The surface this binder covers is a stretch of beta strands and adjoining loops on the copper chaperone PCu(A)C from Kordiimonas, where methionines and small side chains lie among polar and charged groups. The binder is a helical minibinder of 88 residues, and the target sequence may represent just one domain of the protein. All structures and binding effects here come from computation, not experiment.

Target sequence: MKKLLLSTLILIANFYTPAASMHEGDDHVHGLEISQPWARQTGNRTVSAAIYMNVANKGAFLDQLIDVTSDAAERVQVHQSLEQDGIMRMHHVSALPIAPNENLAFEPGGYHIMLTRLASPLKEGDIFPVTLTFEKAGDVTVHVLVTGIAGLQE

Starting binder: MDIIEKIVEKYWDLLNELFKEVVKEVKKRGKDLKTAKAIFEYLIFASLQEAKDDGLSEEENYKSFKKALKRRIKNASKYVDEYLEARQ

Predicted complex (target, then binder):
Amino acid sequence: MKKLLLSTLILIANFYTPAASMHEGDDHVHGLEISQPWARQTGNRTVSAAIYMNVANKGAFLDQLIDVTSDAAERVQVHQSLEQDGIMRMHHVSALPIAPNENLAFEPGGYHIMLTRLASPLKEGDIFPVTLTFEKAGDVTVHVLVTGIAGLQE
Amino acid sequence: MDIIEKIVEKYWDLLNELFKEVVKEVKKRGKDLKTAKAIFEYLIFASLQEAKDDGLSEEENYKSFKKALKRRIKNASKYVDEYLEARQ
């Protein structure tokens, strides 16, 4: 009786295989998900801007963000702000690893994509393309929403 | 290294003074360190945009940025309030 119940539970457990393993080859399993990309308006200035977003690695393998490009600026780089003992530091990141099942936030005070020498001012309500290049996933193009001064409301 | 990066490195001590003032003002208003970091980063970019013009000499750009930072340090409570009001 108890051996039969145990055998039944094993069979039922096989029906509850995680969806990720059932969809090998789907974008959900191998792909990166980028959500809520935004940047603040710049008024009439064209010096610099920062892009923020969320990056989720829904795949089974480590990937790396290795390049970012956009026609919106002459130079596009990933930067990281770090706080240590009440001191902020900021530095360029040439390759940013994103582990399987990691949700990495680009948020004020952390990672951001710095645009330098904008082609034109960013105005609230504008939408512009940015292409992120991942070592394994390749190019992913997202459309950045230009927000007001306070950023994306949530 | 780009002119923007040079400017930020040159005045990093002033930038950290601004950060300390922003943290202090944000704490007075019952907000957390995450909010302080967001306001600080906004004020850095605002200072860069306000102070910079590609037609100016490197020295003029340095002076303009320094002036923008010192004004924000001196008036941190005002700028923190403006940011928080804009988010409402």

Each candidate is made from and compared with the current lead, the best design so far.

## Candidate 1: Y42F

Binder Tyr42, on helix 2, rests against the target's Arg40 and Ile149. Removing its hydroxyl leaves predicted affinity about where it was, so the starting design remains the current lead. Phenylalanine keeps both contacts, which suggests that the ring does the useful work.

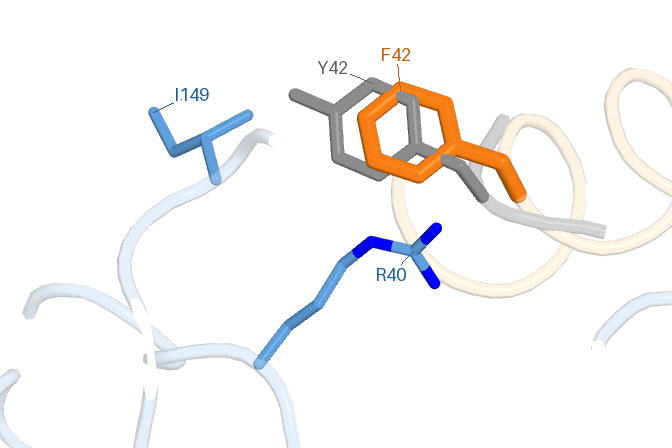
Y42F beside target Arg40 and Ile149, with the old side chain in gray, the new one in orange and target residues in blue. The close-ups each come from a single predicted structure, whose polar contacts are dashed; the description keeps to bonds found in a majority of the models.

## Candidate 2: V8L

Val8, on the binder's first helix, has no consistent contact with the target. With leucine there, predicted affinity rises sharply, and this becomes the current lead.

Leu8 only grazes target Met90, too little to explain so large a gain. Leucine favors helices more than beta-branched valine does, so it may steady helix 1 or improve the binder's own packing.

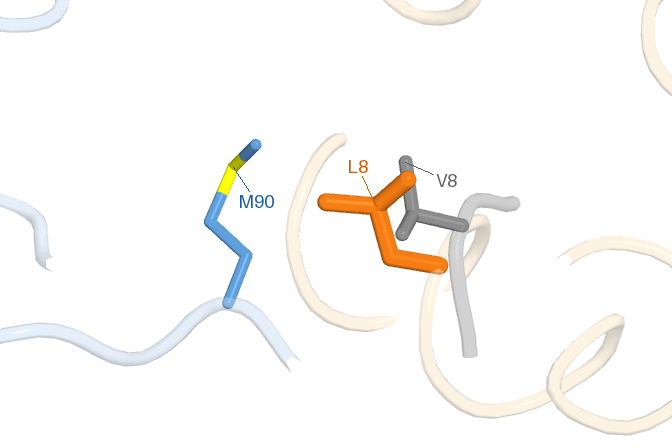
V8L shown with target Met90.

## Candidate 3: L48V

Binder Leu48, on helix 2, lightly brushes the target's Val47 and Ser48. Valine is predicted to diminish binding and is not kept.

The new side chain does settle against target Val47, but binder Trp12 loses its packing with target Met88, and binder Phe45 with target Ala49. A beta-branched residue may sit poorly in this helix and disturb the fit elsewhere.

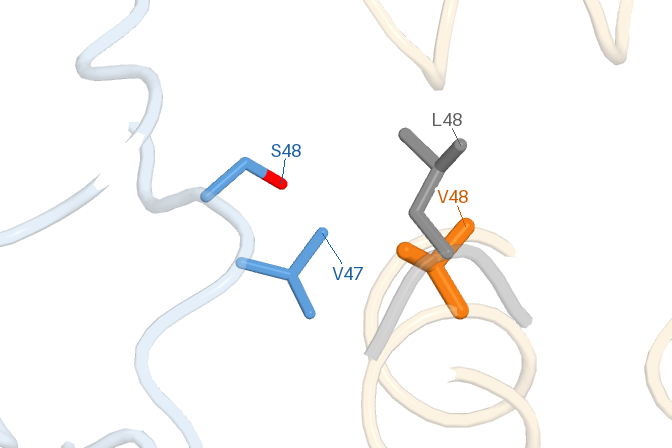
L48V next to the target's Val47 and Ser48.

## Candidate 4: K52I

Lys52 lies in the binder loop after helix 2. It touches target Arg45 and Val47 in the starting design but holds neither steadily in the current lead. Isoleucine is predicted to boost binding greatly, and the substitution is carried forward.

Ile52 lies against target Val47 and makes a backbone hydrogen bond to target Arg45. A compact hydrophobic side chain probably suits that valine better than a flexible, charged one, and may hold the backbone in position.

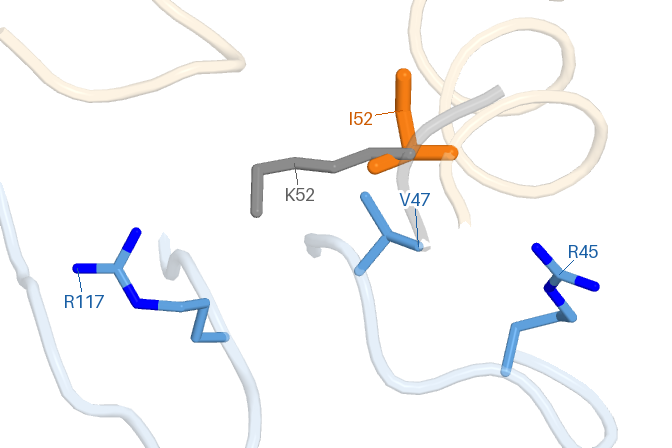
K52I with target Arg45, Val47 and Arg117.

## Candidate 5: K37R and E50P

Both substitutions are on binder helix 2, where Lys37 contacts the target's Met88 and Gly109, and Glu50 just reaches its Arg45. Predicted affinity falls steeply, and the pair is discarded.

Arg37 retains only the Gly109 contact, and Pro50 has no regular partner. Binder Lys34 also loses its salt bridge to target Glu107, and binder Glu41 its hydrogen bond to target His112. Proline is the natural suspect because it lacks the amide hydrogen a helix needs, though this candidate cannot separate the two substitutions.

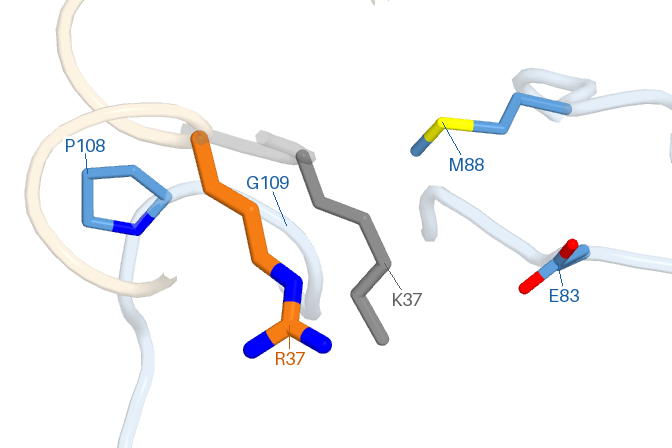
K37R among target Glu83, Met88, Pro108 and Gly109.

## Candidate 6: N16H

From helix 1, binder Asn16 touches target Ile87 and Met88 and hydrogen bonds to the Met88 backbone. Histidine brings a large fall in predicted affinity, so asparagine stays.

His16 still touches Ile87 but bonds to the backbone of target Gly86 instead, and binder Trp12 no longer packs against Met88. The ring probably cannot present a donor where the small amide does.

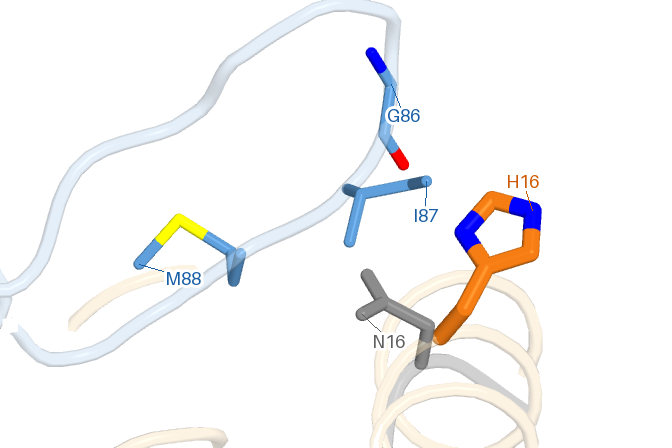
N16H alongside target Gly86, Ile87 and Met88.

## Candidate 7: F45L

Binder Phe45 extends from helix 2 across the target's Ser48, Ala49, Ala50 and Met114. Predicted affinity falls with leucine, leaving the current lead unchanged.

Leu45 reaches only Met114. Small target side chains make a shallow surface, which a broad, flat ring seems to cover better than a branched aliphatic group can.

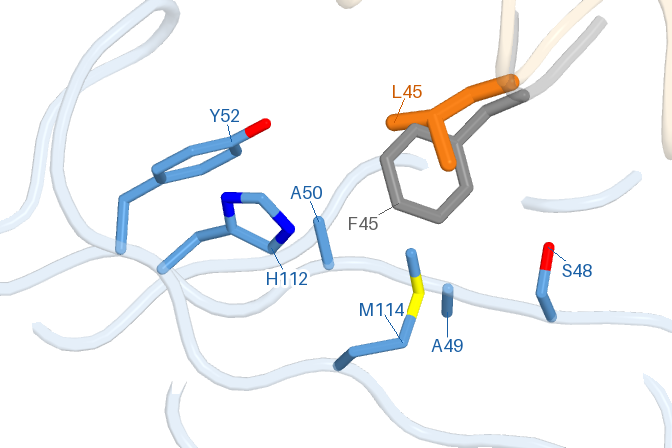
F45L with target Ser48, Ala49, Ala50, Tyr52, His112 and Met114.

## Candidate 8: F19I

Phe19, on binder helix 1, lies against target Glu83, Gly86 and Met88. The change to isoleucine is predicted to diminish binding severely and is dropped.

Ile19 makes no lasting target contact. Along the same helix, Trp12 loses packing with target Met88 and Arg89, and Glu5 loses its salt bridge to target Arg75. The ring's reach may therefore help seat the whole helix.

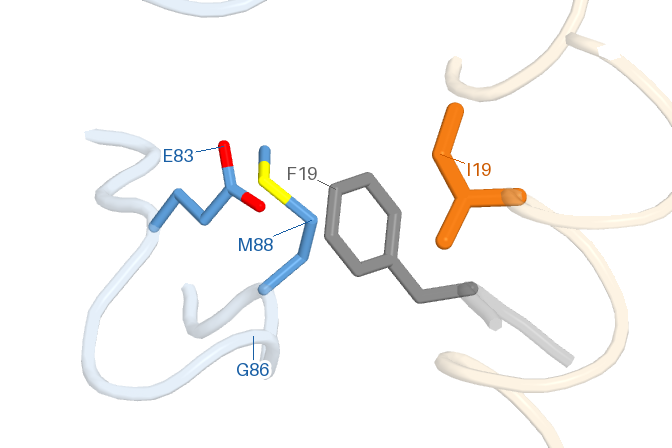
F19I and the target's Glu83, Gly86 and Met88.

## Candidate 9: A68V

Binder Ala68 belongs to helix 3 and does not engage the target. Predicted affinity rises with valine, which joins the current lead.

Val68 has no steady target partner either, so contacts do not explain the gain. Its extra methyl groups might fill space between the binder's helices.

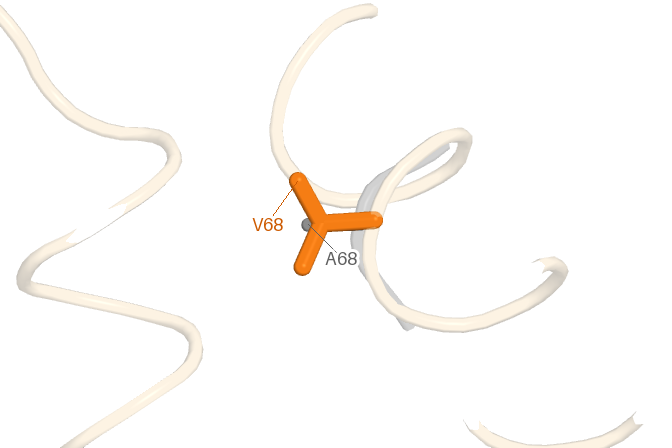
A68V, with no target residue near enough to be drawn.

## Candidate 10: N16Q

This substitution lengthens binder Asn16, which contacts target Ile87 and Met88 and bonds to the latter's backbone, by one methylene. Predicted affinity falls, and the candidate is set aside.

Gln16 preserves the hydrogen bond but gives up the packing, and binder Trp12 loses its own bond to the Met88 backbone. Taken with histidine, this suggests that the site is sensitive to size and geometry as well as to having a donor.

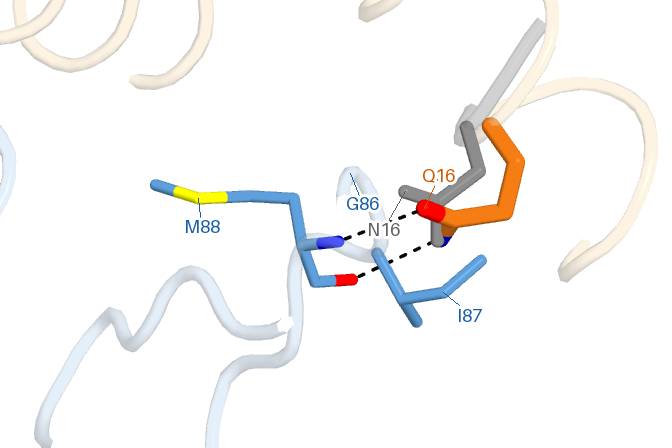
N16Q beside target Gly86, Ile87 and Met88.

## Candidate 11: K34D and Q49N

On binder helix 2, Lys34 forms a salt bridge with target Glu107. Binder Gln49 touches target Thr42, Arg45 and Val47, and has hydrogen bonds involving backbone atoms with target Arg45, Val47 and Ser48. Together the substitutions are predicted to boost binding, and both are kept.

Asp34 has no stable target contact, while Asn49 preserves those hydrogen bonds and loses only the Thr42 contact. The shorter amide may make the same bonds with less flexibility to surrender, but neither substitution can be credited alone. The salt bridge, at least, appears dispensable here.

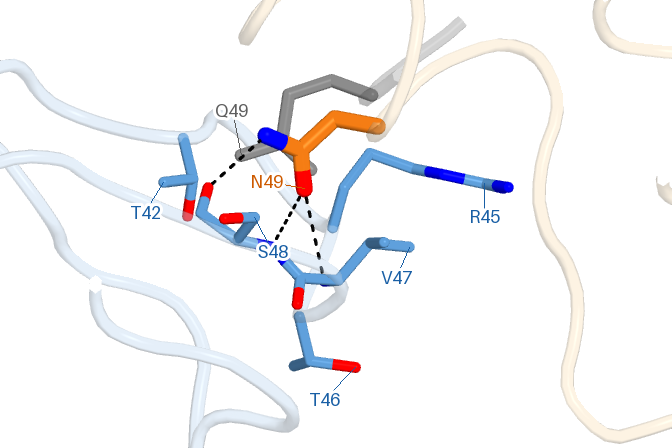
Q49N with target Thr42, Arg45, Thr46, Val47 and Ser48.

## Candidate 12: F45Y

In the current lead, binder Phe45 covers target Ser48, Ala49, Ala50, His112 and Met114. Tyrosine makes little difference to predicted affinity and is not adopted.

Its ring keeps most of the packing, and it now hydrogen bonds to His112. That bond may only repay the cost of taking a hydroxyl out of water. Compared with leucine, the result points to the aromatic ring as the important feature.

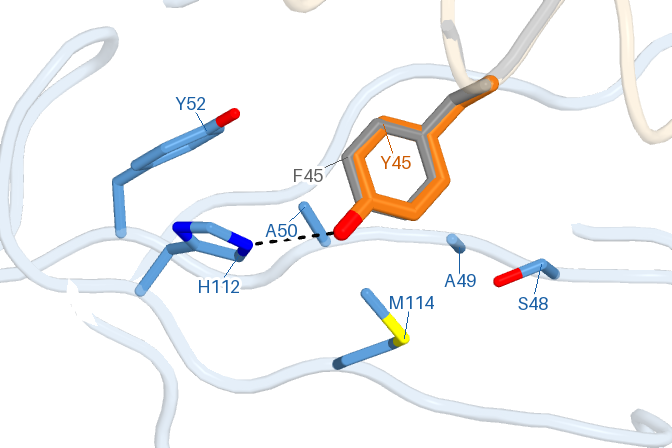
F45Y against target Ser48, Ala49, Ala50, Tyr52, His112 and Met114.

## Candidate 13: E21K and I52F

Binder Glu21, on helix 1, has no regular target partner, while Ile52 in the binder loop meets target Val47 and Arg45. Predicted affinity is essentially unchanged, and neither substitution is retained.

Lys21 also stays out of the interface. Phe52 maintains the isoleucine's contacts and adds target Arg117, which also forms a salt bridge with binder Asp54. Added contacts need not improve a prediction, although the two substitutions could be offsetting each other.

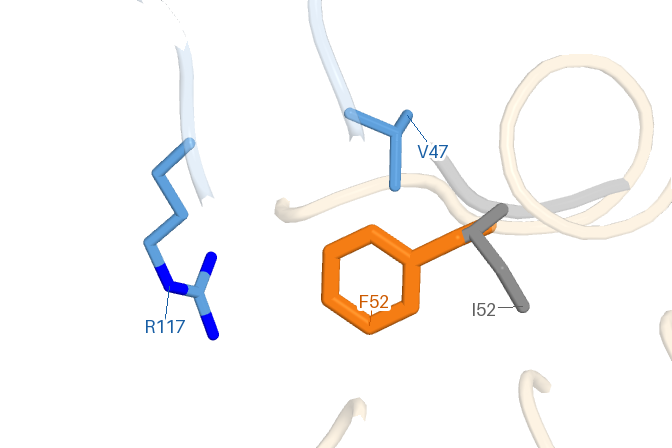
I52F near target Val47 and Arg117.

## Candidate 14: I4V

Near the start of helix 1, binder Ile4 touches the target's Val47 and Thr116. Trimming it to valine leaves predicted affinity level, so the current lead stands. Val4 keeps only Thr116, suggesting that contact with Val47 from this position contributes little.

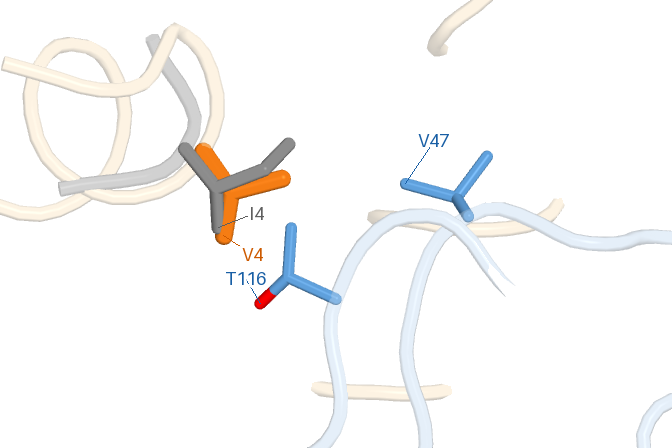
I4V with the target's Val47 and Thr116.

## Candidate 15: L48M

Binder Leu48 still makes only glancing contact with target Val47 and Ser48. Methionine has no clear effect on predicted binding, and leucine stays.

Met48 skims the same residues. Leucine and methionine are both longer than valine and unbranched at the beta carbon, so helix preference or internal packing may matter more here than target contact.

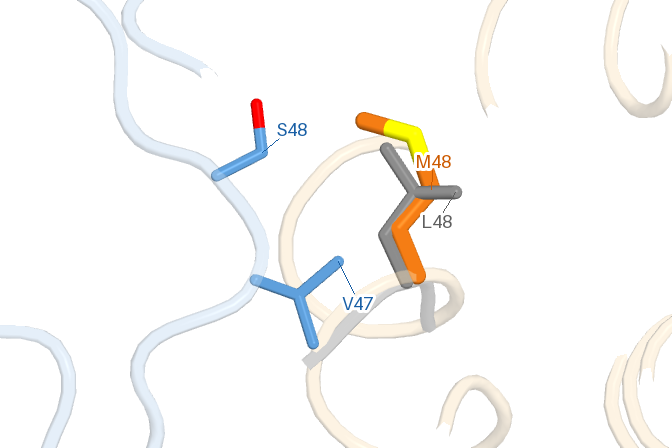
L48M beside target Val47 and Ser48.

## Candidate 16: K37R

Binder Lys37, now lying against target Glu83, Met88 and Gly109, is changed to arginine on its own. Predicted affinity holds roughly steady, and the substitution is not carried forward.

Arg37 gains a salt bridge to Glu83 and keeps Gly109 but leaves Met88, possibly an even trade. This implicates E50P in the steep fall of candidate 5, with the caveat that the surrounding design has since changed.

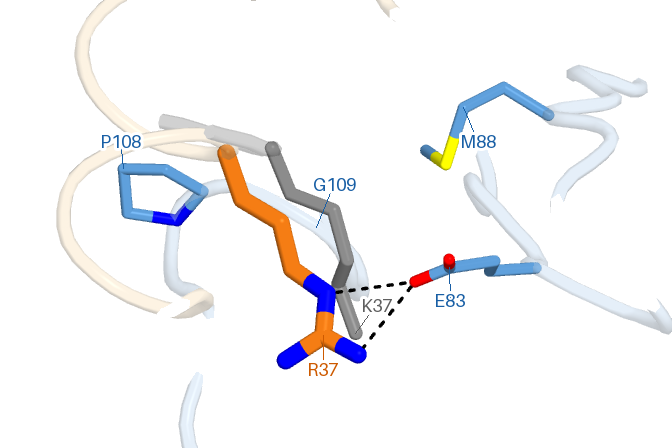
K37R shown with target Glu83, Met88, Pro108 and Gly109.

## The resulting design

The best design overall is candidate 11, carrying V8L, K34D, Q49N, K52I and A68V. Its predicted affinity is far above that of the start, and its interface is modelled with confidence.

Final binder: MDIIEKILEKYWDLLNELFKEVVKEVKKRGKDLDTAKAIFEYLIFASLNEAIDDGLSEEENYKSFKKVLKRRIKNASKYVDEYLEARQ

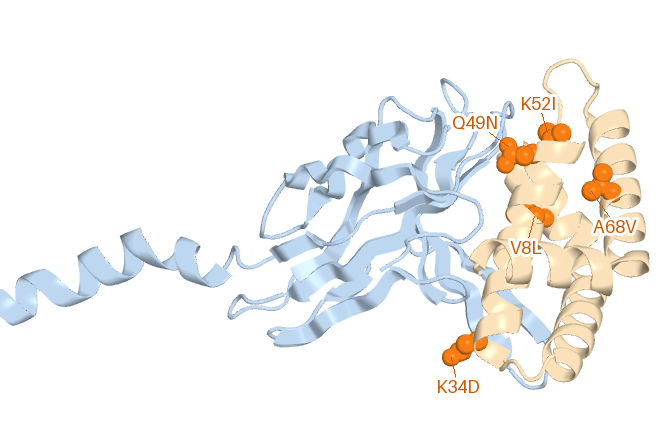
The whole final complex, with the target in pale blue, the binder in pale orange and side chains that differ from the start as orange spheres.

## What this target wants from a binder

The predictions favor aromatic rings at two binder positions: phenylalanine at 19, against target Glu83, Gly86 and Met88, and phenylalanine or tyrosine at 45, over the strand from target Ser48 to Ala50. They also favor amides that bond to the target's backbone, specifically asparagine at binder position 16, while asparagine and glutamine both make those bonds at 49. Binder position 52 does well with a hydrophobic side chain against target Val47.

Binder Trp12, lying along target Met88 to Met90, and binder Glu41, bonding to target Tyr52, Ser81 and Gly109, also look central, though neither is tested by substitution. Binder position 42 accepts either tyrosine or phenylalanine. With little or no target contact, the predictions prefer leucine at binder position 8, valine at 68, and leucine or methionine at 48.

In the binder, the predictions argue against aliphatic replacements for the rings at 19 and 45, larger residues at 16, valine at 48 and, probably, proline in helix 2. An extra hydrogen bond or salt bridge does not by itself bring a predicted gain, so close fit and a well-supported binder fold appear to be the better priorities.